# Fitting an antibody to a hydrophobic patch with a charged rim

A hydrophobic patch ringed by charges poses two problems at once: a binder must cover the nonpolar surface, and it must offer partners to the polar groups it takes away from water. Our target, a DUF6894 domain-containing protein from Bradyrhizobium, presents such a site to an antibody Fv.

Target sequence: MARYYFDLRDGAELFRDEEGVELPTVRAAEVEAVRALGGLVRDVEPAAEGRDMIIDVRNDDGPVSQVSLVFAINRHGSHS

Starting design: VH: QVQLQESGPGLVKPSQTLSLTCSFSGFSLTSYTVRAGWIRQPSGKGLEWLAYILVFNLKAYNPSLKSRLTISKDTSKNQVSLKITSVTAADTAVYFCARLRRYHFEYWGQGTLVTVSS VL: DIQMTQSTSSLSASVGDRVTITCRASQRVNKFLAWYQQKPGKAVKLLIYYADRLASGVPSRFSGSGSGTDYTLTISSLQQEDFATYFCQQSYNLPITFGQGTKLEIK

Backbone model:
Amino acid sequence: MARYYFDLRDGAELFRDEEGVELPTVRAAEVEAVRALGGLVRDVEPAAEGRDMIIDVRNDDGPVSQVSLVFAINRHGSHS
Amino acid sequence: QVQLQESGPGLVKPSQTLSLTCSFSGFSLTSYTVRAGWIRQPSGKGLEWLAYILVFNLKAYNPSLKSRLTISKDTSKNQVSLKITSVTAADTAVYFCARLRRYHFEYWGQGTLVTVSS
Amino acid sequence: DIQMTQSTSSLSASVGDRVTITCRASQRVNKFLAWYQQKPGKAVKLLIYYADRLASGVPSRFSGSGSGTDYTLTISSLQQEDFATYFCQQSYNLPITFGQGTKLEIK
Repeated sequence: MARYYFDLRDGAELFRDEEGVELPTVRAAEVEAVRALGGLVRDVEPAAEGRDMIIDVRNDDGPVSQVSLVFAINRHGSHS
Repeated sequence: QVQLQESGPGLVKPSQTLSLTCSFSGFSLTSYTVRAGWIRQPSGKGLEWLAYILVFNLKAYNPSLKSRLTISKDTSKNQVSLKITSVTAADTAVYFCARLRRYHFEYWGQGTLVTVSS
Repeated sequence: DIQMTQSTSSLSASVGDRVTITCRASQRVNKFLAWYQQKPGKAVKLLIYYADRLASGVPSRFSGSGSGTDYTLTISSLQQEDFATYFCQQSYNLPITFGQGTKLEIK
């Protein structure tokens, strides 16, 4: 068990995790970050401008992993 | 089916800490998509956002009140709490809890009146 | 902070009227704008999100429009139950801010 911290960057807004969560492994922390990003992306309005979301995973010794979600709509066959 | 219920002290004396609890039913605070927060409305005035809490206990506070506010959640009780320290008469208001999506307050409680008076 | 201004604090109308309530932001909010209905003794109700999306269970007589800094809520045919106070709200930047409200009264 170790304490992991999940800092969220959502466009221009930064949320720093000052509490952390006890988890058994770094892989468990990475899975939690991926699941959290998946949940957060469901709230993005589809017509809104796409933007990146990043979770920086830390432990008491510093940075461990970064989990990113980048999405874009690339239209094919569109002409103007 | 989604219900939110505020619980608060009704009356608080100046300089004390105001403690509020919001109980949720019809959904779980363990969801990665759910945010919960607090809004207040002084008598005859507009709405003022106070704070919200989201995944991993990440928090956002209204910066005008940030030094006095603490938001927390207890997922085992399906509750979100707010504390406001060092209250004055300016903190007299109806306090609402709400469930948020990222962009809007989807469901609101009925509100609970808190009066700060000696 | 983004200030939200509802230029009309009170509006009188009759059942059946088309009513428009306006909201202006002090800077662009890029459609991150919602509309709420407040009645005394009742929970606040979400009507519109993302400027023009109708919330679940809200009658189709309600609609929203706007972009940039200027937004409107329209009630196409006013019903008795629509007399309430209406607030706009932006979520483009923290802190989240609300308009001061427009009270819709029966004429």

The patch includes target residues F6, L8 and F15 on strands and A36 and L40 on a helix, and its rim is mostly acidic. Antibody residues always carry VH or VL, so unprefixed residues are the target's. Numbering is sequential along each chain. Each mutant is built on the best design so far, called the template.

All structures and binding outcomes here are computed predictions, not measurements.

## 1. VH 52 and 58

Q: VH Y52 touches F15, and VH L58 lies against L8, F15 and D17. How do Y to M at position 52 and L to W at position 58 affect complex formation?

A: It is predicted to be strongly disfavoured. No reliable bound arrangement emerges. Tryptophan may be too bulky, but the two mutations cannot be separated.

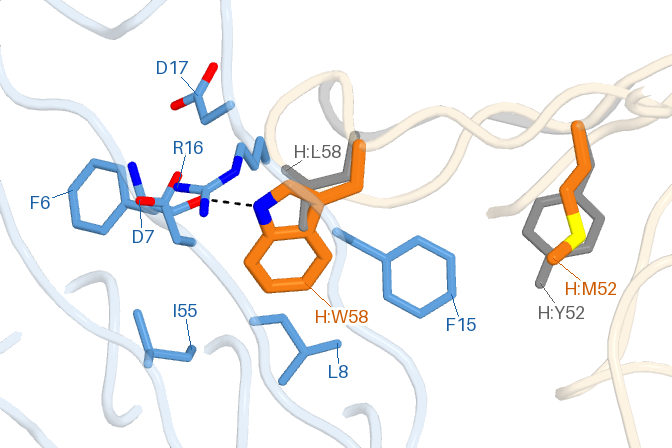
VH Y to M at position 52 and L to W at position 58 near L8, F15 and D17, with old side chains gray, new ones orange and target residues blue. The close-ups each come from a single predicted structure, whose polar contacts are dashed; the text counts only contacts that most of the models share.

## 2. VH 56 and 60

Q: VH F56 nestles among F6, E32 and A36, while VH A60 grazes F15. Where does a mutant with F to Y at position 56 and A to K at position 60 rank?

A: Far below the template in predicted binding. Its placement is too uncertain to show contacts, though added polarity beside the patch is a plausible cost.

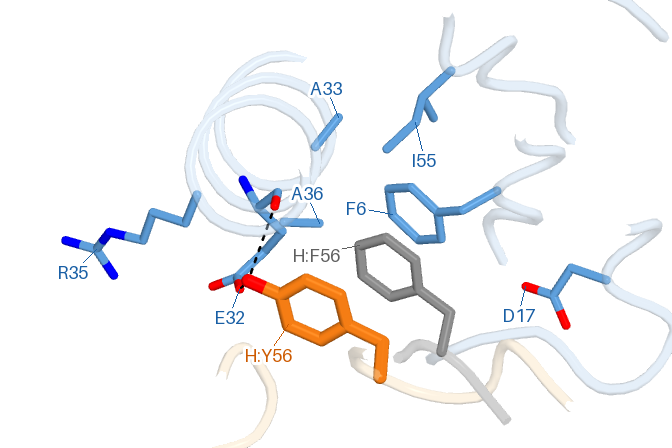
VH F to Y at position 56, with F6, E32 and A36.

## 3. VH 32, 33 and 102

Q: VH Y32 hydrogen-bonds to E32 and touches target R35 and A36, and VH T33 meets G39. VH R102 pairs with D10 and touches V44, close to the like-charged R51. Do Y to R at position 32, T to S at position 33 and R to K at position 102 make a better binder?

A: No, it is predicted to be poorer. VH R32 forms a salt bridge with E32 but sits near target R35, which may repel it. VH S33 loses steady contact, and VH K102 leaves D10 for D43 and E45. No single mutation can be blamed.

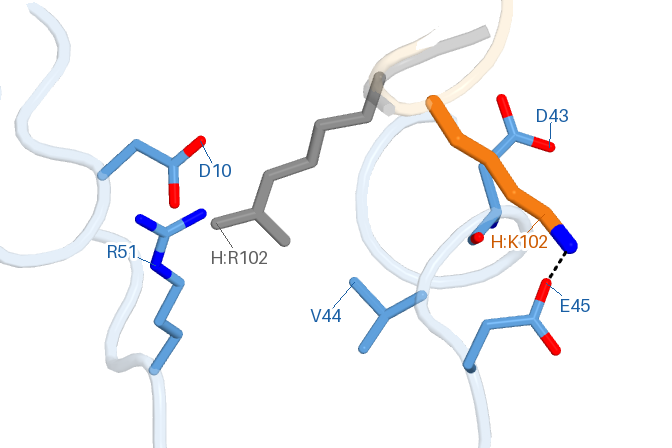
VH R to K at position 102, with D10, D43 and E45.

## 4. VH 56

Q: The ring of VH F56, in CDR-H2, contacts F6, E32 and A36. Is F to M at position 56 an improvement or a regression?

A: A predicted regression. Methionine reaches the same residues, which suggests that a flat, rigid ring fills this space better than a flexible chain.

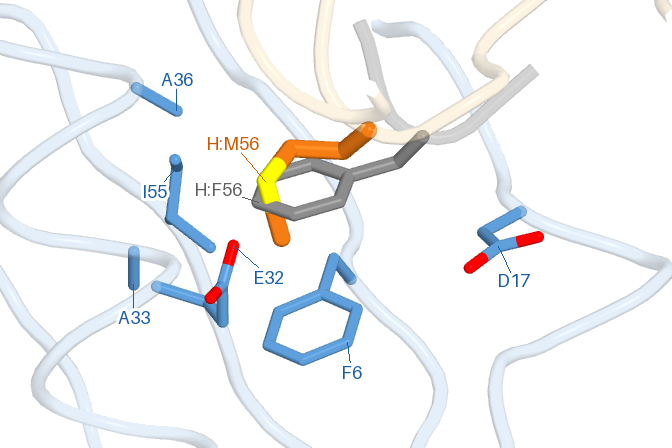
VH F to M at position 56, with F6, E32 and A36.

## 5. VH 102, VL 50 and 53

Q: VH R102 pairs with D10, VL Y50 rests on A47 and A48, and VL R53 skims E45 and A47. What happens to complex formation with VH R to P at position 102, VL Y to R at position 50 and VL R to K at position 53?

A: It is predicted to be strongly disfavoured. VL K53 gains a salt bridge with E45, but VH P102 and VL R50 hardly reach the target. Lost contacts probably outweigh the gain, and proline may also distort CDR-H3.

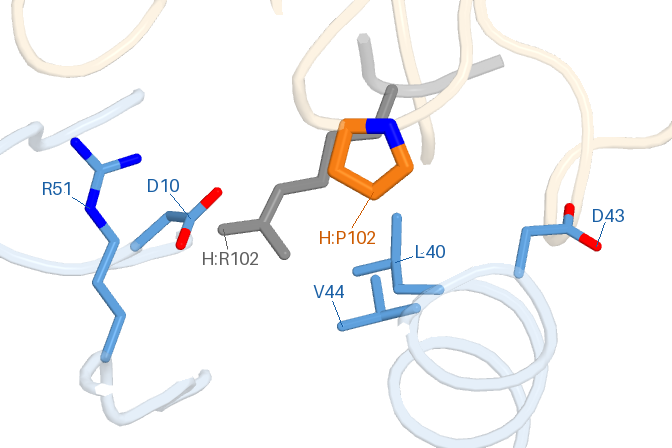
VH R to P at position 102, with D10, L40 and V44.

## 6. VH 54

Q: VH L54, in CDR-H2, leans on F15. How does L to F at position 54 rank against the template?

A: Above it in predicted binding, so this becomes the template. Phenylalanine keeps F15 and also reaches L8 and L40. The larger side chain probably buries more of the patch by spanning strands and helix.

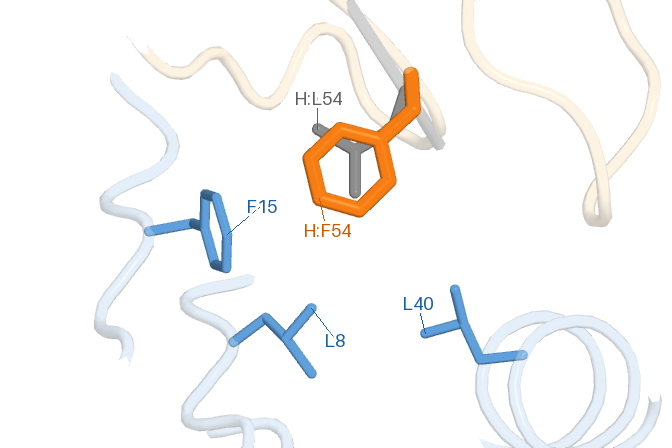
VH L to F at position 54, with L8, F15 and L40.

## 7. VH 54 and 56, VL 53

Q: VH F54 covers L8, F15 and L40, VH F56 meets F6, E32 and A36, and VL R53 now pairs with E45. Is the binder better with VH F to M at position 54, VH F to R at position 56 and VL R to N at position 53?

A: No, it is predicted to be far poorer. VH M54 keeps only F15, VH R56 turns toward the rim to pair with D17, and VL N53 loses contact. The new salt bridge apparently cannot repay these losses.

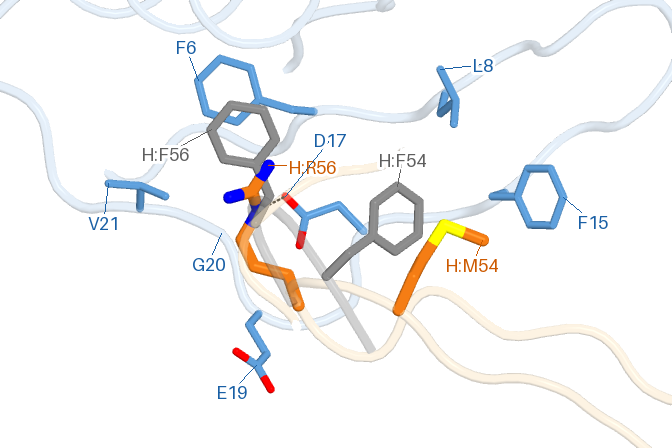
VH F to M at position 54 and F to R at position 56, with F6, F15 and D17.

## 8. VH 31 and 102

Q: VH S31 has no lasting contact, while VH R102 pairs with D10 and makes a backbone hydrogen bond with D43, near R51. Are S to D at position 31 and R to K at position 102 an improvement or a regression?

A: A predicted improvement, and both enter the template. Lysine keeps arginine's contacts, VH D31 finds no steady partner, and VH V55 settles against A36. These contacts do not clearly explain the gain or assign it to either mutation.

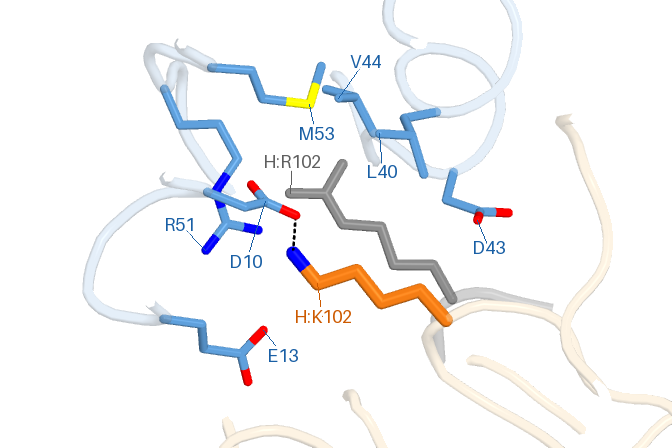
VH R to K at position 102, with D10, D43 and R51.

## 9. VH 35 and VL 53

Q: VH R35 brushes L40, and VL R53 pairs with E45. How do VH R to L at position 35 and VL R to S at position 53 affect complex formation?

A: It is predicted to be strongly disfavoured. Neither new residue holds the target, and VH F54 loses L40, although hydrogen bonds appear elsewhere. Removing positive charge near an acidic rim may be the cost.

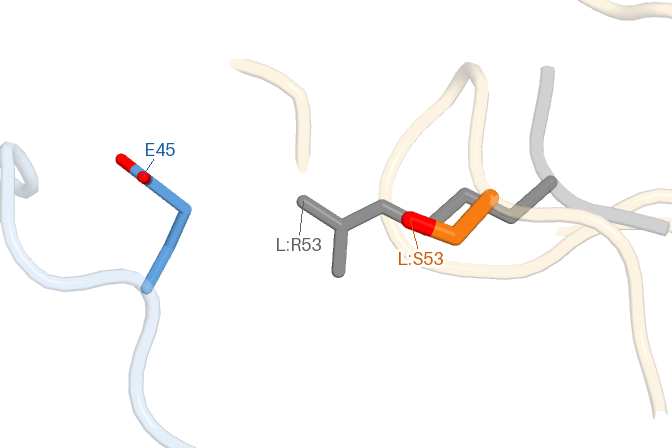
VL R to S at position 53, with E45.

## 10. VH 52

Q: In this template, VH Y52 only grazes F15. Where does Y to V at position 52 rank?

A: Far below the template in predicted binding. Valine makes no steady contact, and VL F32 loses E45. Such small changes hardly explain the drop, so the tyrosine may support the shape of the binding loops.

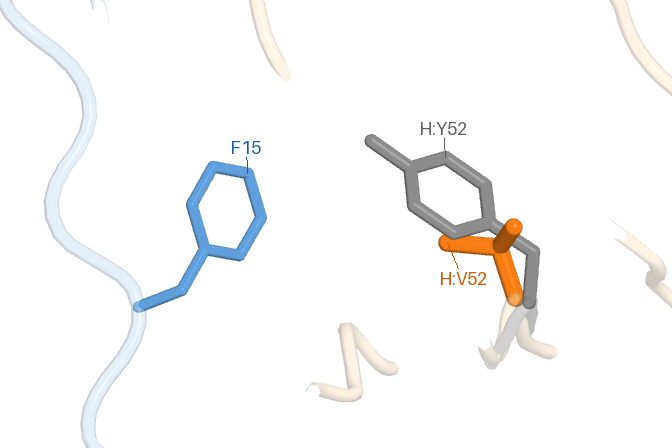
VH Y to V at position 52, with F15.

## 11. VL 32 and 94

Q: VL F32 touches E45, and VL L94 lies against E13 and F15. Do F to G at position 32 and L to N at position 94 give a better binder?

A: No, it is predicted to be on par, and the template stays. Glycine gives up E45, while asparagine leaves F15 and hydrogen-bonds to E13. VH V55 also loses A36. The new bond may offset the lost packing.

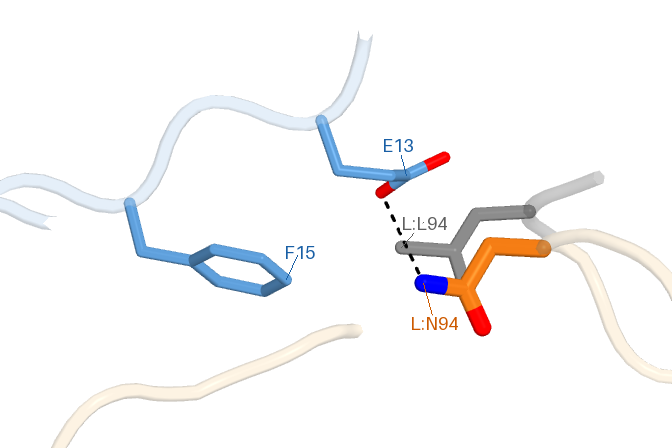
VL L to N at position 94, with E13 and F15.

## 12. VH 57 and 59

Q: E19 takes a hydrogen bond from VH N57 and a salt bridge from VH K59. Are N to R at position 57 and K to N at position 59 an improvement or a regression?

A: A large predicted regression, with no dependable model of the complex. Net charge is unchanged, which suggests that the exact placement of these groups matters.

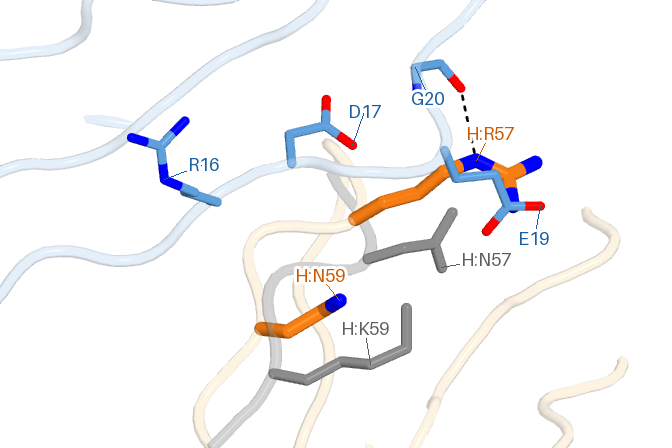
VH N to R at position 57 and K to N at position 59, with D17 and E19.

## 13. VH 30

Q: VH T30, in CDR-H1, has no stable contact with the target. What does T to S at position 30 do to complex formation?

A: It is predicted to leave it about unaffected, and the template stays. Serine also makes no contact, so the missing methyl group probably matters little.

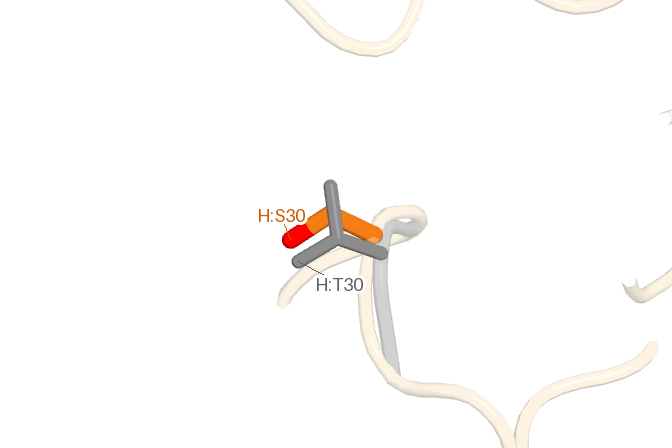
VH T to S at position 30, with no target residue close enough to draw.

## 14. VH 33, VL 32 and 94

Q: VH T33 touches G39 and R42, VL F32 meets E45, and VL L94 meets E13 and F15. How does VH T to S at position 33 rank when combined with VL F to G at position 32 and VL L to N at position 94?

A: Above the template in predicted binding, and all three carry forward. VH S33 keeps G39, VL G32 makes no contact, and VL N94 hydrogen-bonds to E13. Salt bridges form from VH D31 to R42 and from VH R35 to D43, while VH K102 loses D10.

The VL pair alone is neutral in mutant 11, so serine makes the difference here, perhaps by letting CDR-H1 settle against the helix. Its presence in the poorer mutant 3 cautions that the benefit may depend on context.

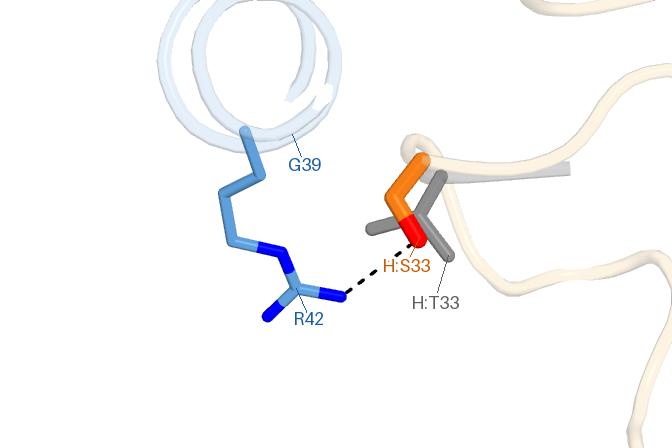
VH T to S at position 33, with G39 and R42.

## 15. VH 33 and 102, VL 93

Q: VH S33 touches G39, VH K102 lies against D43 near R51, and VL N93 skims E13. Is the binder better with VH S to Q at position 33, VH K to Y at position 102 and VL N to R at position 93?

A: No, it is predicted to be on par, and the template stays. Glutamine hydrogen-bonds to R42 and D43, tyrosine does so to D10 and R51, and VL R93 remains peripheral. VL R53 regains its salt bridge with E45, but VH D31 and VH R35 lose theirs, so the exchanges appear to cancel.

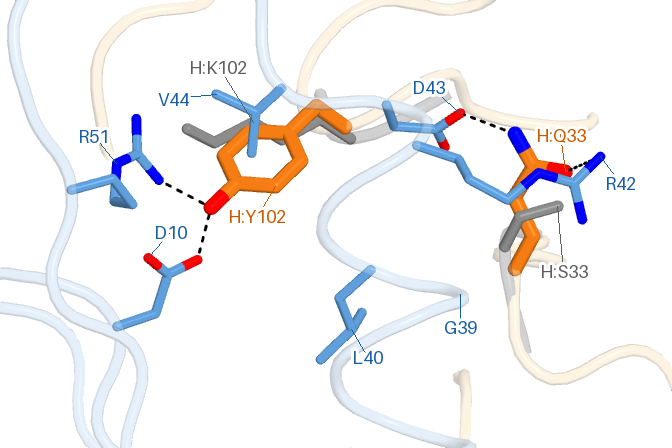
VH S to Q at position 33 and K to Y at position 102, with D10, R42, D43 and R51.

## 16. VH 55 and 58

Q: VH V55 sits against A36 and L40, and VH L58 against L8, F15 and D17. Are V to Y at position 55 and L to M at position 58 an improvement or a regression?

A: A large predicted regression. Methionine covers F6, L8 and F15, but tyrosine merely brushes E32, and VH R35 loses its bridge to D43. Tyrosine may not fit valine's space, though neither mutation is tested alone.

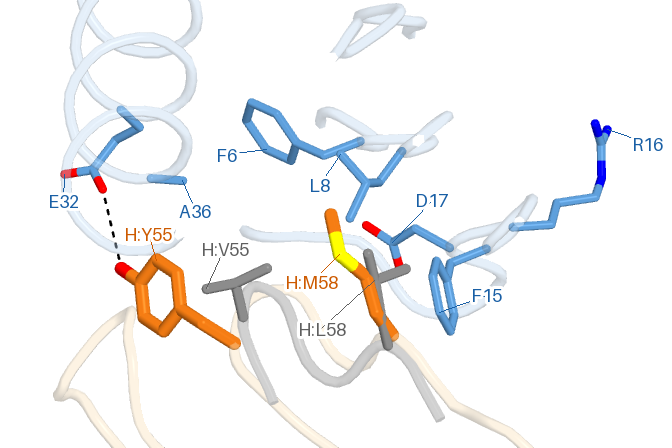
VH V to Y at position 55 and L to M at position 58, with L8, F15, E32 and A36.

## 17. VH 56

Q: VH F56 still contacts F6, E32 and A36. How does F to Y at position 56, on its own, affect complex formation?

A: It is predicted to be strongly disfavoured. Tyrosine keeps those neighbours, adds V21 and hydrogen-bonds to the E32 backbone, so the contacts alone do not explain the loss. Stripping water from its hydroxyl may cost more than the bond returns.

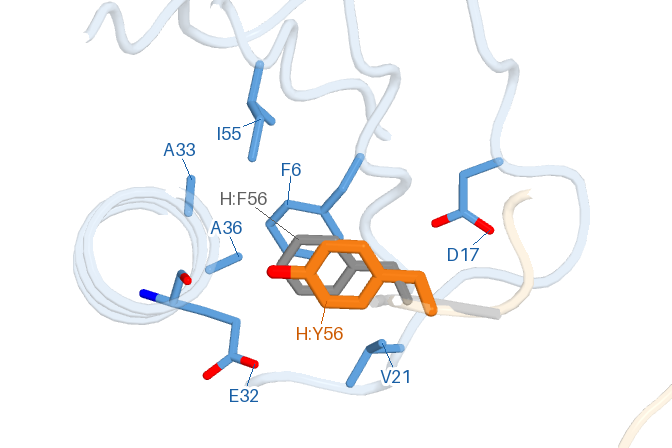
VH F to Y at position 56, with F6, V21, E32 and A36.

## What this target wants

The best design is mutant 14, which has a confidently modelled interface and is predicted to bind far better than the start.

Final design: VH: QVQLQESGPGLVKPSQTLSLTCSFSGFSLTDYSVRAGWIRQPSGKGLEWLAYIFVFNLKAYNPSLKSRLTISKDTSKNQVSLKITSVTAADTAVYFCARLRKYHFEYWGQGTLVTVSS VL: DIQMTQSTSSLSASVGDRVTITCRASQRVNKGLAWYQQKPGKAVKLLIYYADRLASGVPSRFSGSGSGTDYTLTISSLQQEDFATYFCQQSYNNPITFGQGTKLEIK

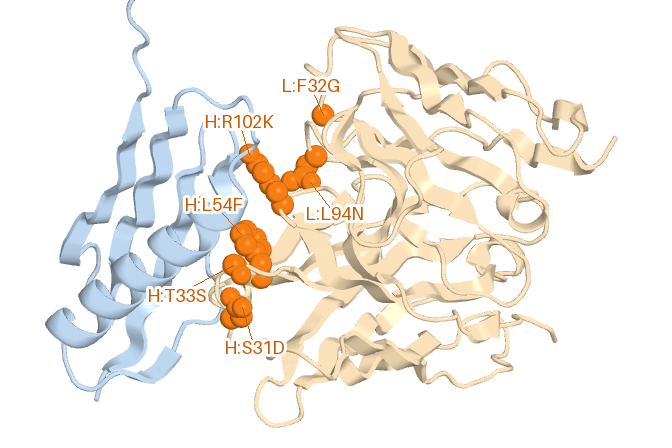
The final complex, with the target pale blue, the binder pale orange and side chains that differ from the start as orange spheres.

The predictions favour a hydrophobic CDR-H2 at the centre of the interface. Single mutations support phenylalanine at VH 54, across L8, F15 and L40, and at VH 56, against F6 and A36. They also support keeping VH Y52 despite its slight contact. Combined mutations suggest retaining the aliphatic VH V55 and VH L58.

At the rim, the favoured design matches polar partners: VH N57 and VH K59 with E19, VH D31 with R42, VH R35 with D43, and VL N94 with E13. In that setting, a small serine suits VH 33 opposite G39, while VH 102 accommodates lysine or, with accompanying mutations, tyrosine.

The predictions argue against a polar or flexible side chain at VH 56 and, less directly, against bulky rings at VH 55 or VH 58 and rearranging the partners of E19. They also give no reason to trade close hydrophobic packing on the central patch for an extra hydrogen bond or salt bridge.